# Tuning an antibody Fv against the PA2567 GGDEF domain

The target is the GGDEF domain of the cyclic di-GMP phosphodiesterase PA2567 from *Pseudomonas aeruginosa*.

Target sequence: GALTVIAADLLPLALLNTIIRTLGYPFSNDLMLEARDRIRAELPDFTLYKISPTRFGLLLPRQQQEETESVCLRLLRAFESPVVCRGIPIKANVGLGVLPLADDTLDGDQDWLRLVVSAADDARDRGVGWARYNPP

Starting Fv, with VH and VL each numbered sequentially: VH: EVQLVQSGAEVKKPGESLKISCKGSGYTFTSYWVAWVRQMPGKGLEWMGMINIGNSVTRYSPSFQGQVTISADKSITTAYLQWSSLKASDTAMYYCARESWKKYVLLAYWGQGTLVTVSS VL: DIVMTQTPLSSPVTLGQPASISCRSSQSLLSRYGFTFLSWLQQRPGQPPRLLIYKVSNRYSGVPDRFSGSGAGTDFTLKISRVEAEDVGVYYCMQSLEQPLTFGGGTKVEIK

A model of the two together, with the target as the first chain:
Amino acid sequence: GALTVIAADLLPLALLNTIIRTLGYPFSNDLMLEARDRIRAELPDFTLYKISPTRFGLLLPRQQQEETESVCLRLLRAFESPVVCRGIPIKANVGLGVLPLADDTLDGDQDWLRLVVSAADDARDRGVGWARYNPP
Amino acid sequence: EVQLVQSGAEVKKPGESLKISCKGSGYTFTSYWVAWVRQMPGKGLEWMGMINIGNSVTRYSPSFQGQVTISADKSITTAYLQWSSLKASDTAMYYCARESWKKYVLLAYWGQGTLVTVSS
Amino acid sequence: DIVMTQTPLSSPVTLGQPASISCRSSQSLLSRYGFTFLSWLQQRPGQPPRLLIYKVSNRYSGVPDRFSGSGAGTDFTLKISRVEAEDVGVYYCMQSLEQPLTFGGGTKVEIK
Repeated sequence: GALTVIAADLLPLALLNTIIRTLGYPFSNDLMLEARDRIRAELPDFTLYKISPTRFGLLLPRQQQEETESVCLRLLRAFESPVVCRGIPIKANVGLGVLPLADDTLDGDQDWLRLVVSAADDARDRGVGWARYNPP
Repeated sequence: EVQLVQSGAEVKKPGESLKISCKGSGYTFTSYWVAWVRQMPGKGLEWMGMINIGNSVTRYSPSFQGQVTISADKSITTAYLQWSSLKASDTAMYYCARESWKKYVLLAYWGQGTLVTVSS
Repeated sequence: DIVMTQTPLSSPVTLGQPASISCRSSQSLLSRYGFTFLSWLQQRPGQPPRLLIYKVSNRYSGVPDRFSGSGAGTDFTLKISRVEAEDVGVYYCMQSLEQPLTFGGGTKVEIK
């Protein structure tokens, strides 16, 4: 069956670097763990993968393809409120990318990661929350 | 078809404990939010809190935090609302309501209600 | 908490005539990501509430097209284009943007 990848980009890398400079690396780690826990509480039936310092990934198998929009809305809703880390509220700036794949496994071709991250960046830049990858 | 079946009406005295139930069916995911809503006689609706049936993560309205306990048993897709010591002011209709997972709409499906009467 | 204020409290209507119910929130219900989490519920006499409208204007499955929702930001309206006997009951707006979830006080629709 088909597989859909969702990339959740929680905040711009430049903002993460500012947080590290001003509040420290351990704070930034705790922040991402708090964000992870929030996603897990909202979507406990989905495996959450760390893709990069500001990004998480989820995989939706074929039988859940029609629920892609619901998953995206749940993720966006989860971050409507700030993430409170060590008493400091940090407002996420979420972008979600969606990439359907032809098979049910990730292969050695890493273009899928670049494509889904690109869709996530596009969603954030356009202020729409989530977007499917749209090939040129 | 999503169905929510609540436990039957209860007549209780002040100070007694009570646990009422809401059993869901007709859904393939085990992870969905079930809310409890109070309706006092002749009054409107009040959201008490909600629980994710799959992982038991619980959210309470500040008005009900510490007043009730919301719990779940995912193996039988059942949510619970419980009081350790009932008051006459707890007399009300209690509804459970479940989200529509596909539409991501909270309180989309409603149980038939459980009438709780607390009187001396 | 987001306060939801409904008007009118009671709406007596002649069969076949329209009804309009207003709901105002104390703050915008527009998500940062462009969605508005406002629902309308119907409670017929002696029955549990029933979802009519979600996300402002989407009719839920099985809801007749005489029901419509509209609005934005803080001001929302439920309309019944031609009231039927089965529409008697209490109507509630509900916001699900923030916890605690909050309801309007209700509007009773009844036949004159």

All structures and binding outcomes described here come from computation, not measurement.

## The heavy-chain rim and CDR-L1

The first variant makes VH F29K in CDR-H1, where the phenylalanine rests against target Q64 and E67 (residues without VH or VL are the target's). It is a better predicted binder and becomes the running best, on which the next variant is built. The lysine forms a salt bridge with E67, suggesting that this acidic surface prefers a positive charge to an aromatic ring.

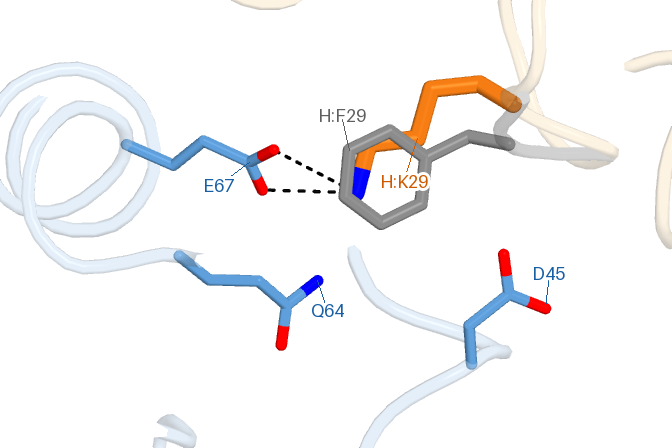
VH F29K is shown with the old side chain in gray, the new one in orange, and target D45, Q64 and E67 in blue. Throughout, dashed lines are the polar contacts of just the one model drawn; the description keeps to bonds found in a majority of the models.

VH N52V changes a CDR-H2 asparagine that only grazes A41 and P44. The result is a far poorer predicted binder, and it is dropped. Valine makes just as little contact, while VH T30 loses its hydrogen bond to D45 and VH W101 its packing against E67. The asparagine may help position the surrounding loops.

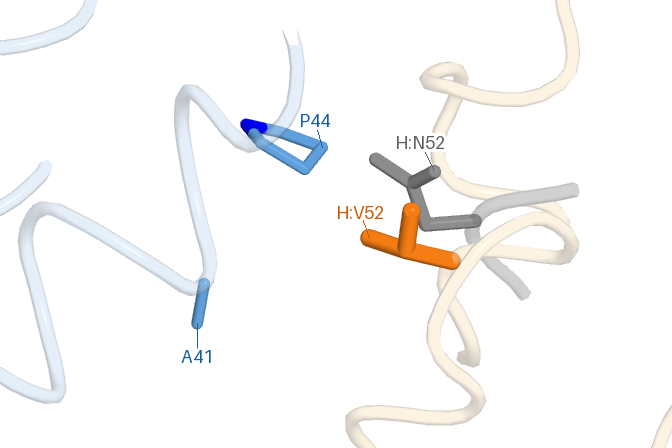
VH N52V is shown beside target A41 and P44.

VL R32L replaces a CDR-L1 arginine that hydrogen-bonds to the backbone of F79 and A92 and lies against E80 and K91. Predicted binding is about the same, so the arginine stays. Leucine gives up those bonds but retains the packing and a main-chain bond to E80, which may be enough here.

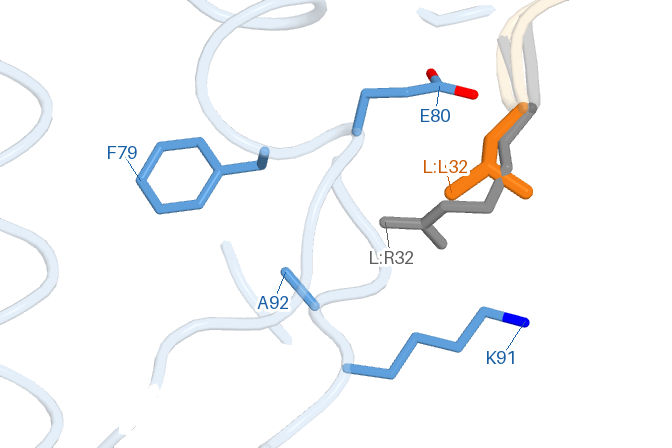
VL R32L is shown with target F79, E80, K91 and A92.

VH S31Y enlarges a serine that sits against P44. This variant is a poorer predicted binder and is discarded. Tyrosine spreads over P44, D45 and F46, but VH N55 loses its packing against P44, as does VH Y104 against S70. The ring probably gains its contacts at the expense of the wider fit.

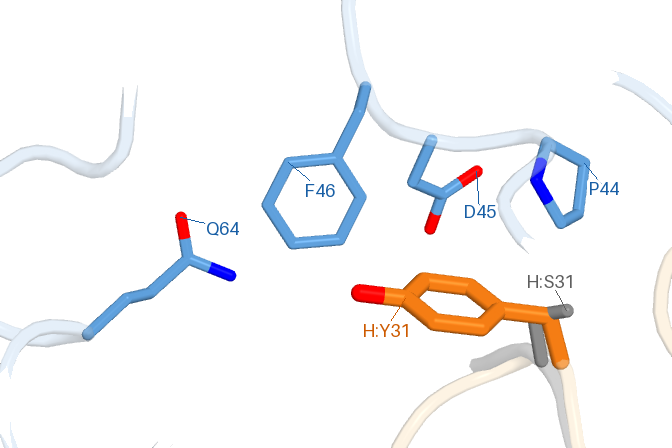
VH S31Y is shown with target P44, D45, F46 and Q64.

## The central helix and its flanks

VH K102D reverses the charge of a CDR-H3 lysine that forms a salt bridge with E66. It gives a comparable predicted binder and is not kept. The aspartate only brushes S70, while VH Y104 gains a hydrogen bond to R77. Either that bond compensates or the bridge contributes little, as is common for charges exposed to water.

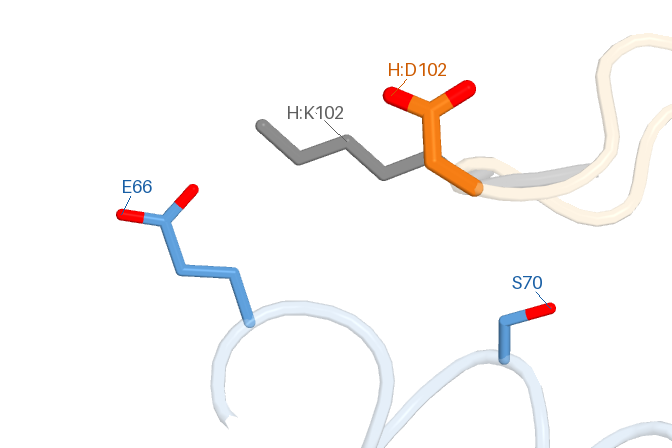
VH K102D is shown near target E66 and S70.

In VL Y33F + VL E98D, the original tyrosine contacts L76, V94 and G129 and hydrogen-bonds to the V94 backbone, while the glutamate hardly reaches R77. The variant is neither a better nor a poorer predicted binder, and is set aside. Phenylalanine loses the bond but lies against L76, F79 and V94, and the aspartate stays peripheral. Aromatic packing may make up for the missing hydroxyl.

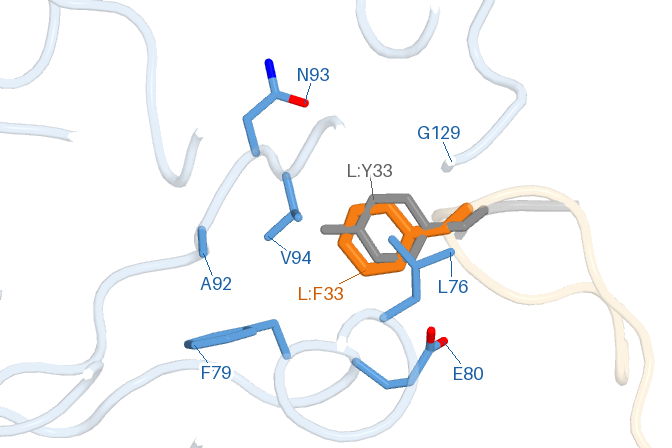
VL Y33F is shown among target residues including L76, F79, V94 and G129.

VH W101F + VH Y104Q alters two CDR-H3 aromatics. The tryptophan nestles among L43, F46, E67 and R74, its backbone bonding to S70 and R74, and the tyrosine lies along S70, L73, R74 and R77. A poorer predicted binder results, and both originals stay. Phenylalanine occupies much the same site without those backbone bonds, while glutamine hydrogen-bonds to R74 and R77 but stops packing against R77. The larger side chains probably fit this helix better, though the mutations cannot be judged separately.

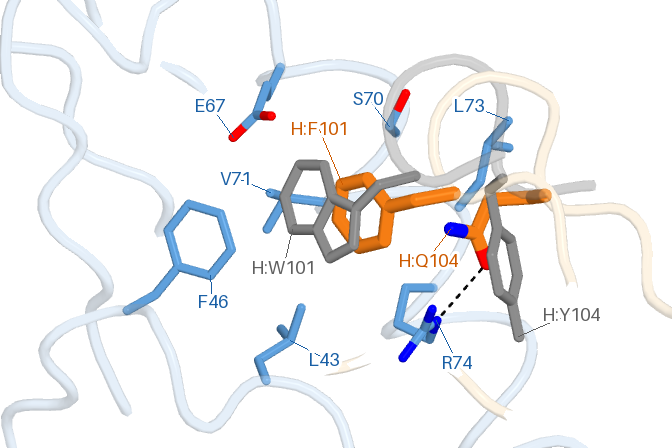
VH W101F + VH Y104Q is shown with target L43, F46, E67, S70, V71, L73 and R74.

VH K29R + VL L97N changes the lysine paired with E67 and a CDR-L3 leucine that touches E80 and bonds to R77 through its backbone. This is a slightly better predicted binder, and both mutations enter the running best. Arginine bridges D45 as well as E67, while asparagine keeps the backbone bond and leaves E80. The broad guanidinium group plausibly suits this acidic patch, but its effect is not isolated.

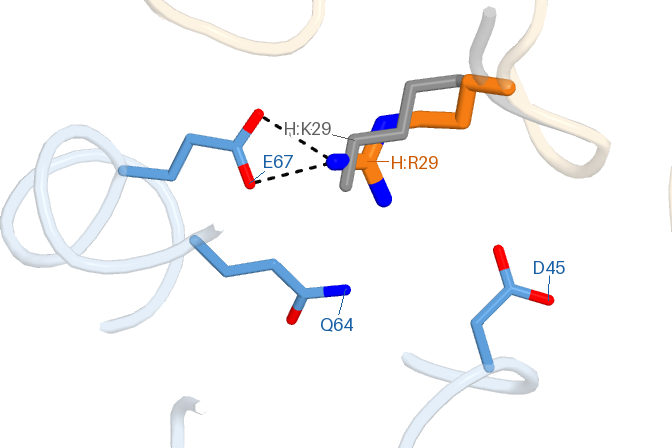
VH K29R is shown with target D45, Q64 and E67.

## The periphery of target R77

VH L106Q makes a polar residue of a CDR-H3 leucine at the edge of R77. Predicted binding hardly moves, and the running best stands. Glutamine has similarly faint contact, which may explain the indifference, although the bond from VH T30 to D45 disappears.

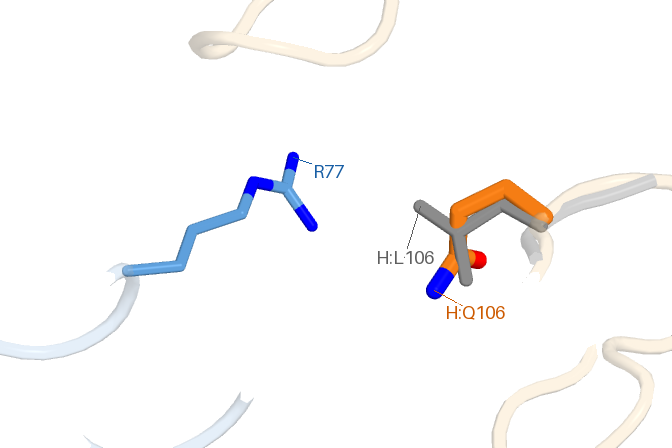
VH L106Q is shown beside target R77.

VH L106Q + VL E98Q adds the neutralization of a glutamate that likewise only skims R77. The pair is an equivalent predicted binder and is not adopted. Neither glutamine engages the target appreciably. Elsewhere, VH R59 gains a salt bridge with E42 as VH K102 loses its own with E66, changes that may offset each other.

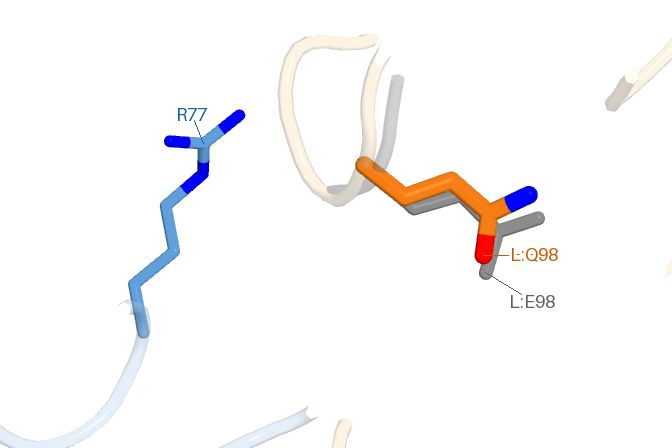
VL E98Q is shown beside target R77.

VH L106Q + VL Y60F combines the same leucine mutation with one at a CDR-L2 tyrosine that has no stable contact with the target. Predicted binding stays level, so neither is retained. Both new residues lack lasting contacts, probably leaving little to gain or lose directly.

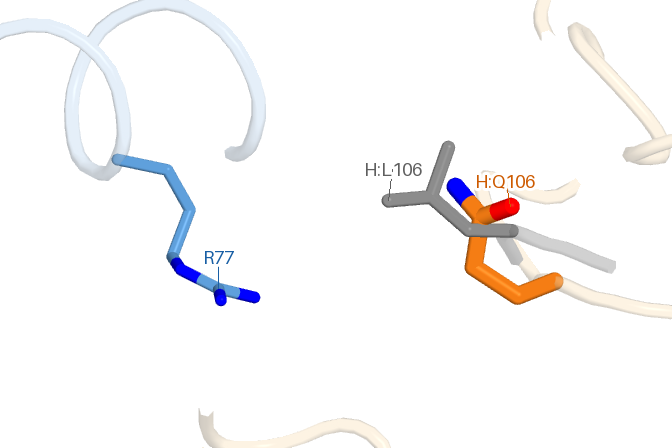
VH L106Q in this variant is shown with target R77.

VH S100D + VH L106Q + VL Y60F + VL E98Q gathers these mutations and adds an acid in place of a serine on the fringe of R74. It too is a similar predicted binder and is left behind. The aspartate forms no salt bridge, and the others remain marginal or out of contact. An opposite charge nearby seems to offer little without the geometry to pair.

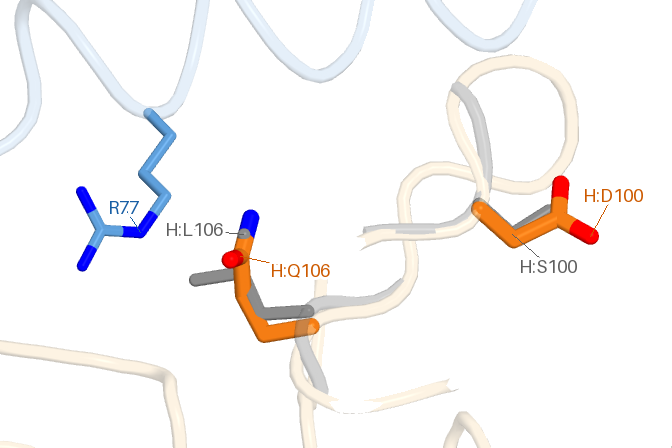
VH S100D + VH L106Q is shown with target R77.

## Across the contact surface

VH N55I replaces a CDR-H2 asparagine that bonds to the A41 backbone and leans on P44. Predicted binding is essentially unchanged, and the asparagine remains. Isoleucine settles against A41, so nonpolar contact may substitute for the hydrogen bond.

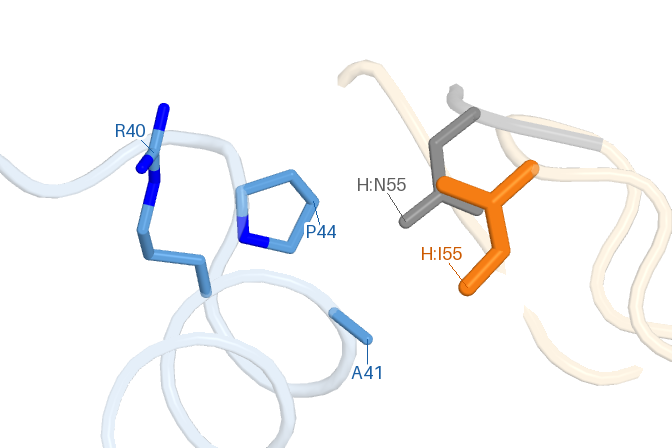
VH N55I is shown with target R40, A41 and P44.

Next comes VH T30K + VH S31N + VH W101H + VL Y33H. The threonine bonds to D45, the serine now only grazes P44 and D45, the tryptophan fills the space between F46 and the helix, and the tyrosine covers L76, V94 and G129. The combination is a poorer predicted binder and is rejected. VH K30 loses the D45 bond as VH N31 gains one, and VL H33 adds a bond to E80. VH H101 keeps the backbone bonds but none of the packing, a likely cause that this variant cannot isolate.

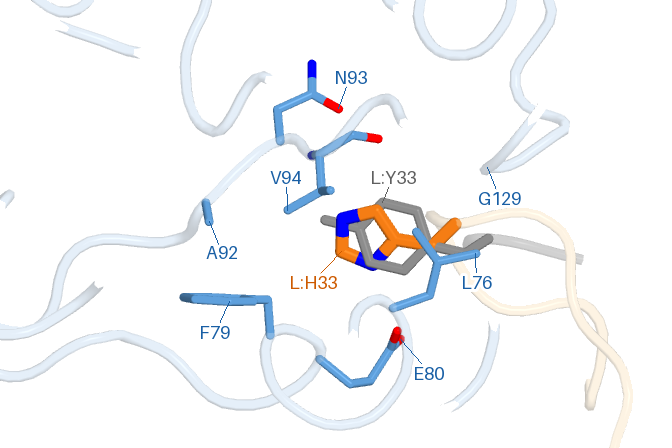
VL Y33H is shown among target residues including L76, E80, V94 and G129.

VH R29K + VH Y104S + VL N97E + VL E98P changes the arginine bridging D45 and E67, the tyrosine along the helix, and two CDR-L3 residues by R77. The variant is a comparable predicted binder and is not carried forward. Lysine bridges only E67, serine touches L73 and bonds to the R74 backbone, glutamate lies against R77 and E80, and proline makes no lasting contact. The ring at VH 104 thus appears replaceable, at least in this combination.

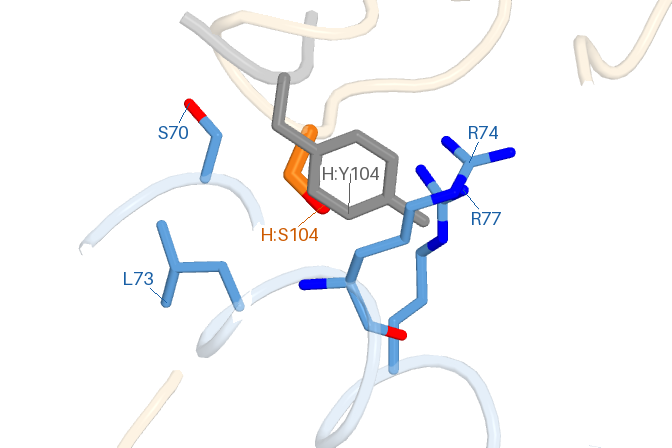
VH Y104S is shown with target S70, L73, R74 and R77.

VH T30H + VH S31V + VL R32S + VL Y33I alters the CDR-H1 pair beside D45 and the CDR-L1 pair that bonds to the backbone of F79, A92 and V94. It proves a poorer predicted binder and is dropped. Histidine loses the D45 bond, valine meets P44, serine bonds to E80, and isoleucine touches L76 and R77. Losing CDR-L1's hold on the target backbone may be responsible, though added bulk at VH 31 could contribute.

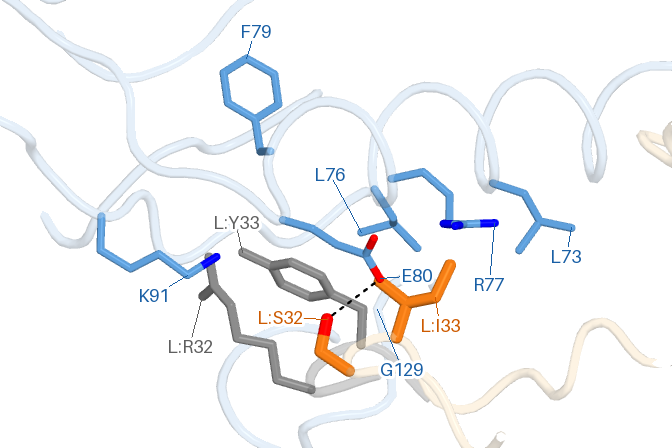
VL R32S + VL Y33I is shown among target residues including L76, R77, E80 and K91.

## The heavy-chain loops and their neighbors

VH I53L + VH K103P + VH L106Q + VL Y60F changes residues with no stable target contact, apart from the faint approach of VH L106 to R77. It is a slightly better predicted binder, and all four mutations join the running best. VH Q106 now rests against R77, the other three stay out of contact, and VH W33 gains packing against E42. Since VH L106Q + VL Y60F makes no difference alone, the gain seems to need VH I53L, VH K103P or both. Proline might stiffen CDR-H3, but the contacts do not establish this.

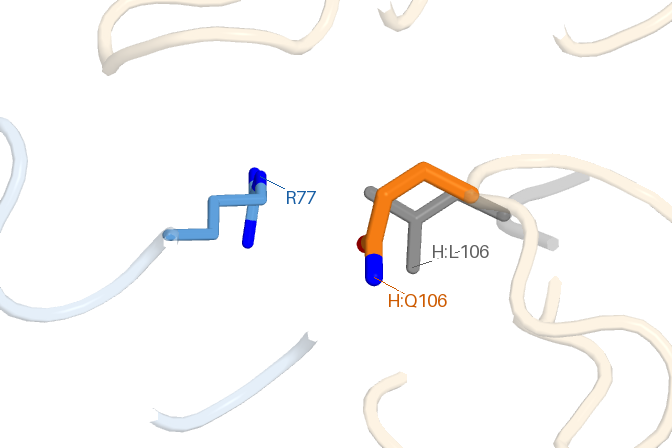
VH L106Q is shown next to target R77.

VH W33Y + VH N52W replaces the tryptophan against E42 and the asparagine that skirts A41, E42 and P44. The outcome is a far poorer predicted binder, which is discarded. Tyrosine bonds to the A41 backbone and the new tryptophan reaches P44 and R74, but VH R29 loses its bridge to D45 and VH N55 its bond to A41. As with VH N52V, removing the asparagine may disturb the loops, although VH W33Y could share the blame.

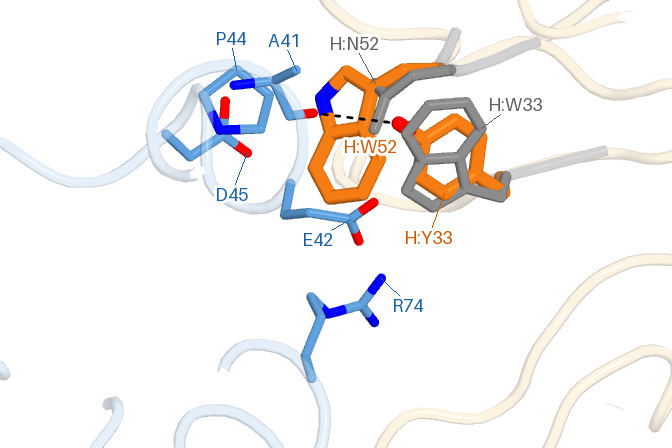
VH W33Y + VH N52W is shown with target A41, E42, P44, D45 and R74.

In VH W33K + VH V57A + VL R32V + VL Q99Y, the original tryptophan contacts E42, the valine A41, and the arginine F79, K91 and A92, while the glutamine scarcely meets R77. This variant is a far poorer predicted binder and is not kept. Tyrosine engages R77, but alanine and the new valine make little or no contact. Lysine bridges E42 yet sits near R74 and R77, and VH E99 loses its salt bridge with R74. Charge repulsion is one plausible cause among several.

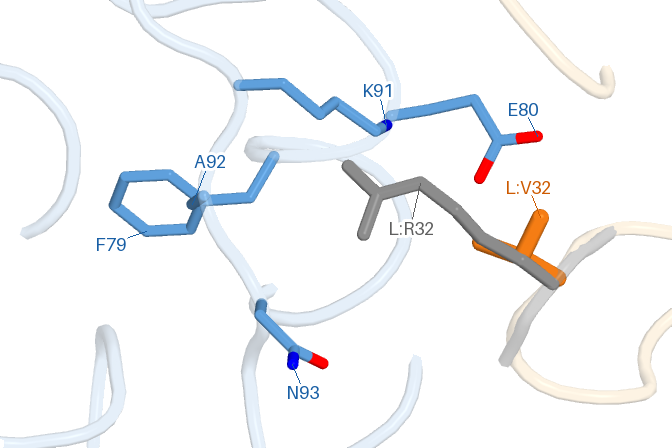
VL R32V is shown with target F79, E80, K91, A92 and N93.

## The whole interface

The overall best design carries VH F29R + VH I53L + VH K103P + VH L106Q + VL Y60F + VL L97N. It is a far better predicted binder than the starting Fv, and its interface is modelled with confidence.

Final sequence: VH: EVQLVQSGAEVKKPGESLKISCKGSGYTRTSYWVAWVRQMPGKGLEWMGMINLGNSVTRYSPSFQGQVTISADKSITTAYLQWSSLKASDTAMYYCARESWKPYVQLAYWGQGTLVTVSS VL: DIVMTQTPLSSPVTLGQPASISCRSSQSLLSRYGFTFLSWLQQRPGQPPRLLIYKVSNRFSGVPDRFSGSGAGTDFTLKISRVEAEDVGVYYCMQSNEQPLTFGGGTKVEIK

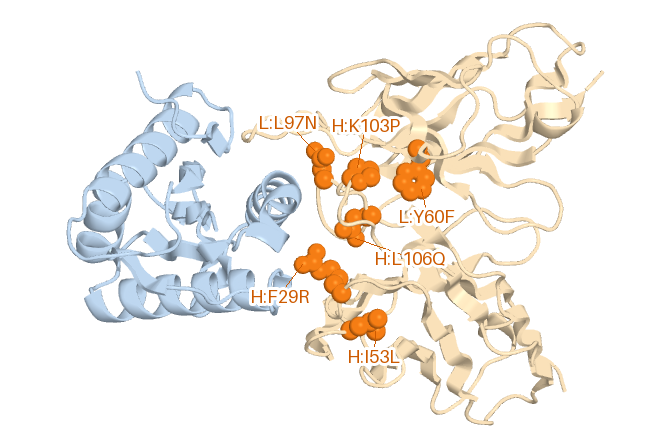
The final complex is shown with the target in pale blue, the binder in pale orange, and side chains that differ from the start as orange spheres.

The predictions favor a positive side chain at VH 29, facing the acidic D45 and E67. At the center they favor tryptophan at VH 101, packed between L43, F46 and the helix. Both variants with a smaller ring there fare worse, though each has other mutations. Around it, the best design keeps the acidic VH E99 paired with R74 and surrounds R77 with VH Y104, VH Q106, VL F35 and VL F37.

On the flanks, the predictions favor an aromatic ring at VL 33 against L76 and V94, a small serine at VH 31, asparagine at VH 52, and probably tryptophan at VH 33. VL 32, VH 55 and VH 102 each tolerate a substitution that removes a polar contact.

They argue against bulk at VH 31, against replacing VH N52 however slight its contacts look, and, more tentatively, against shrinking VL R32 and VL Y33 together or placing a positive charge near target R74 and R77.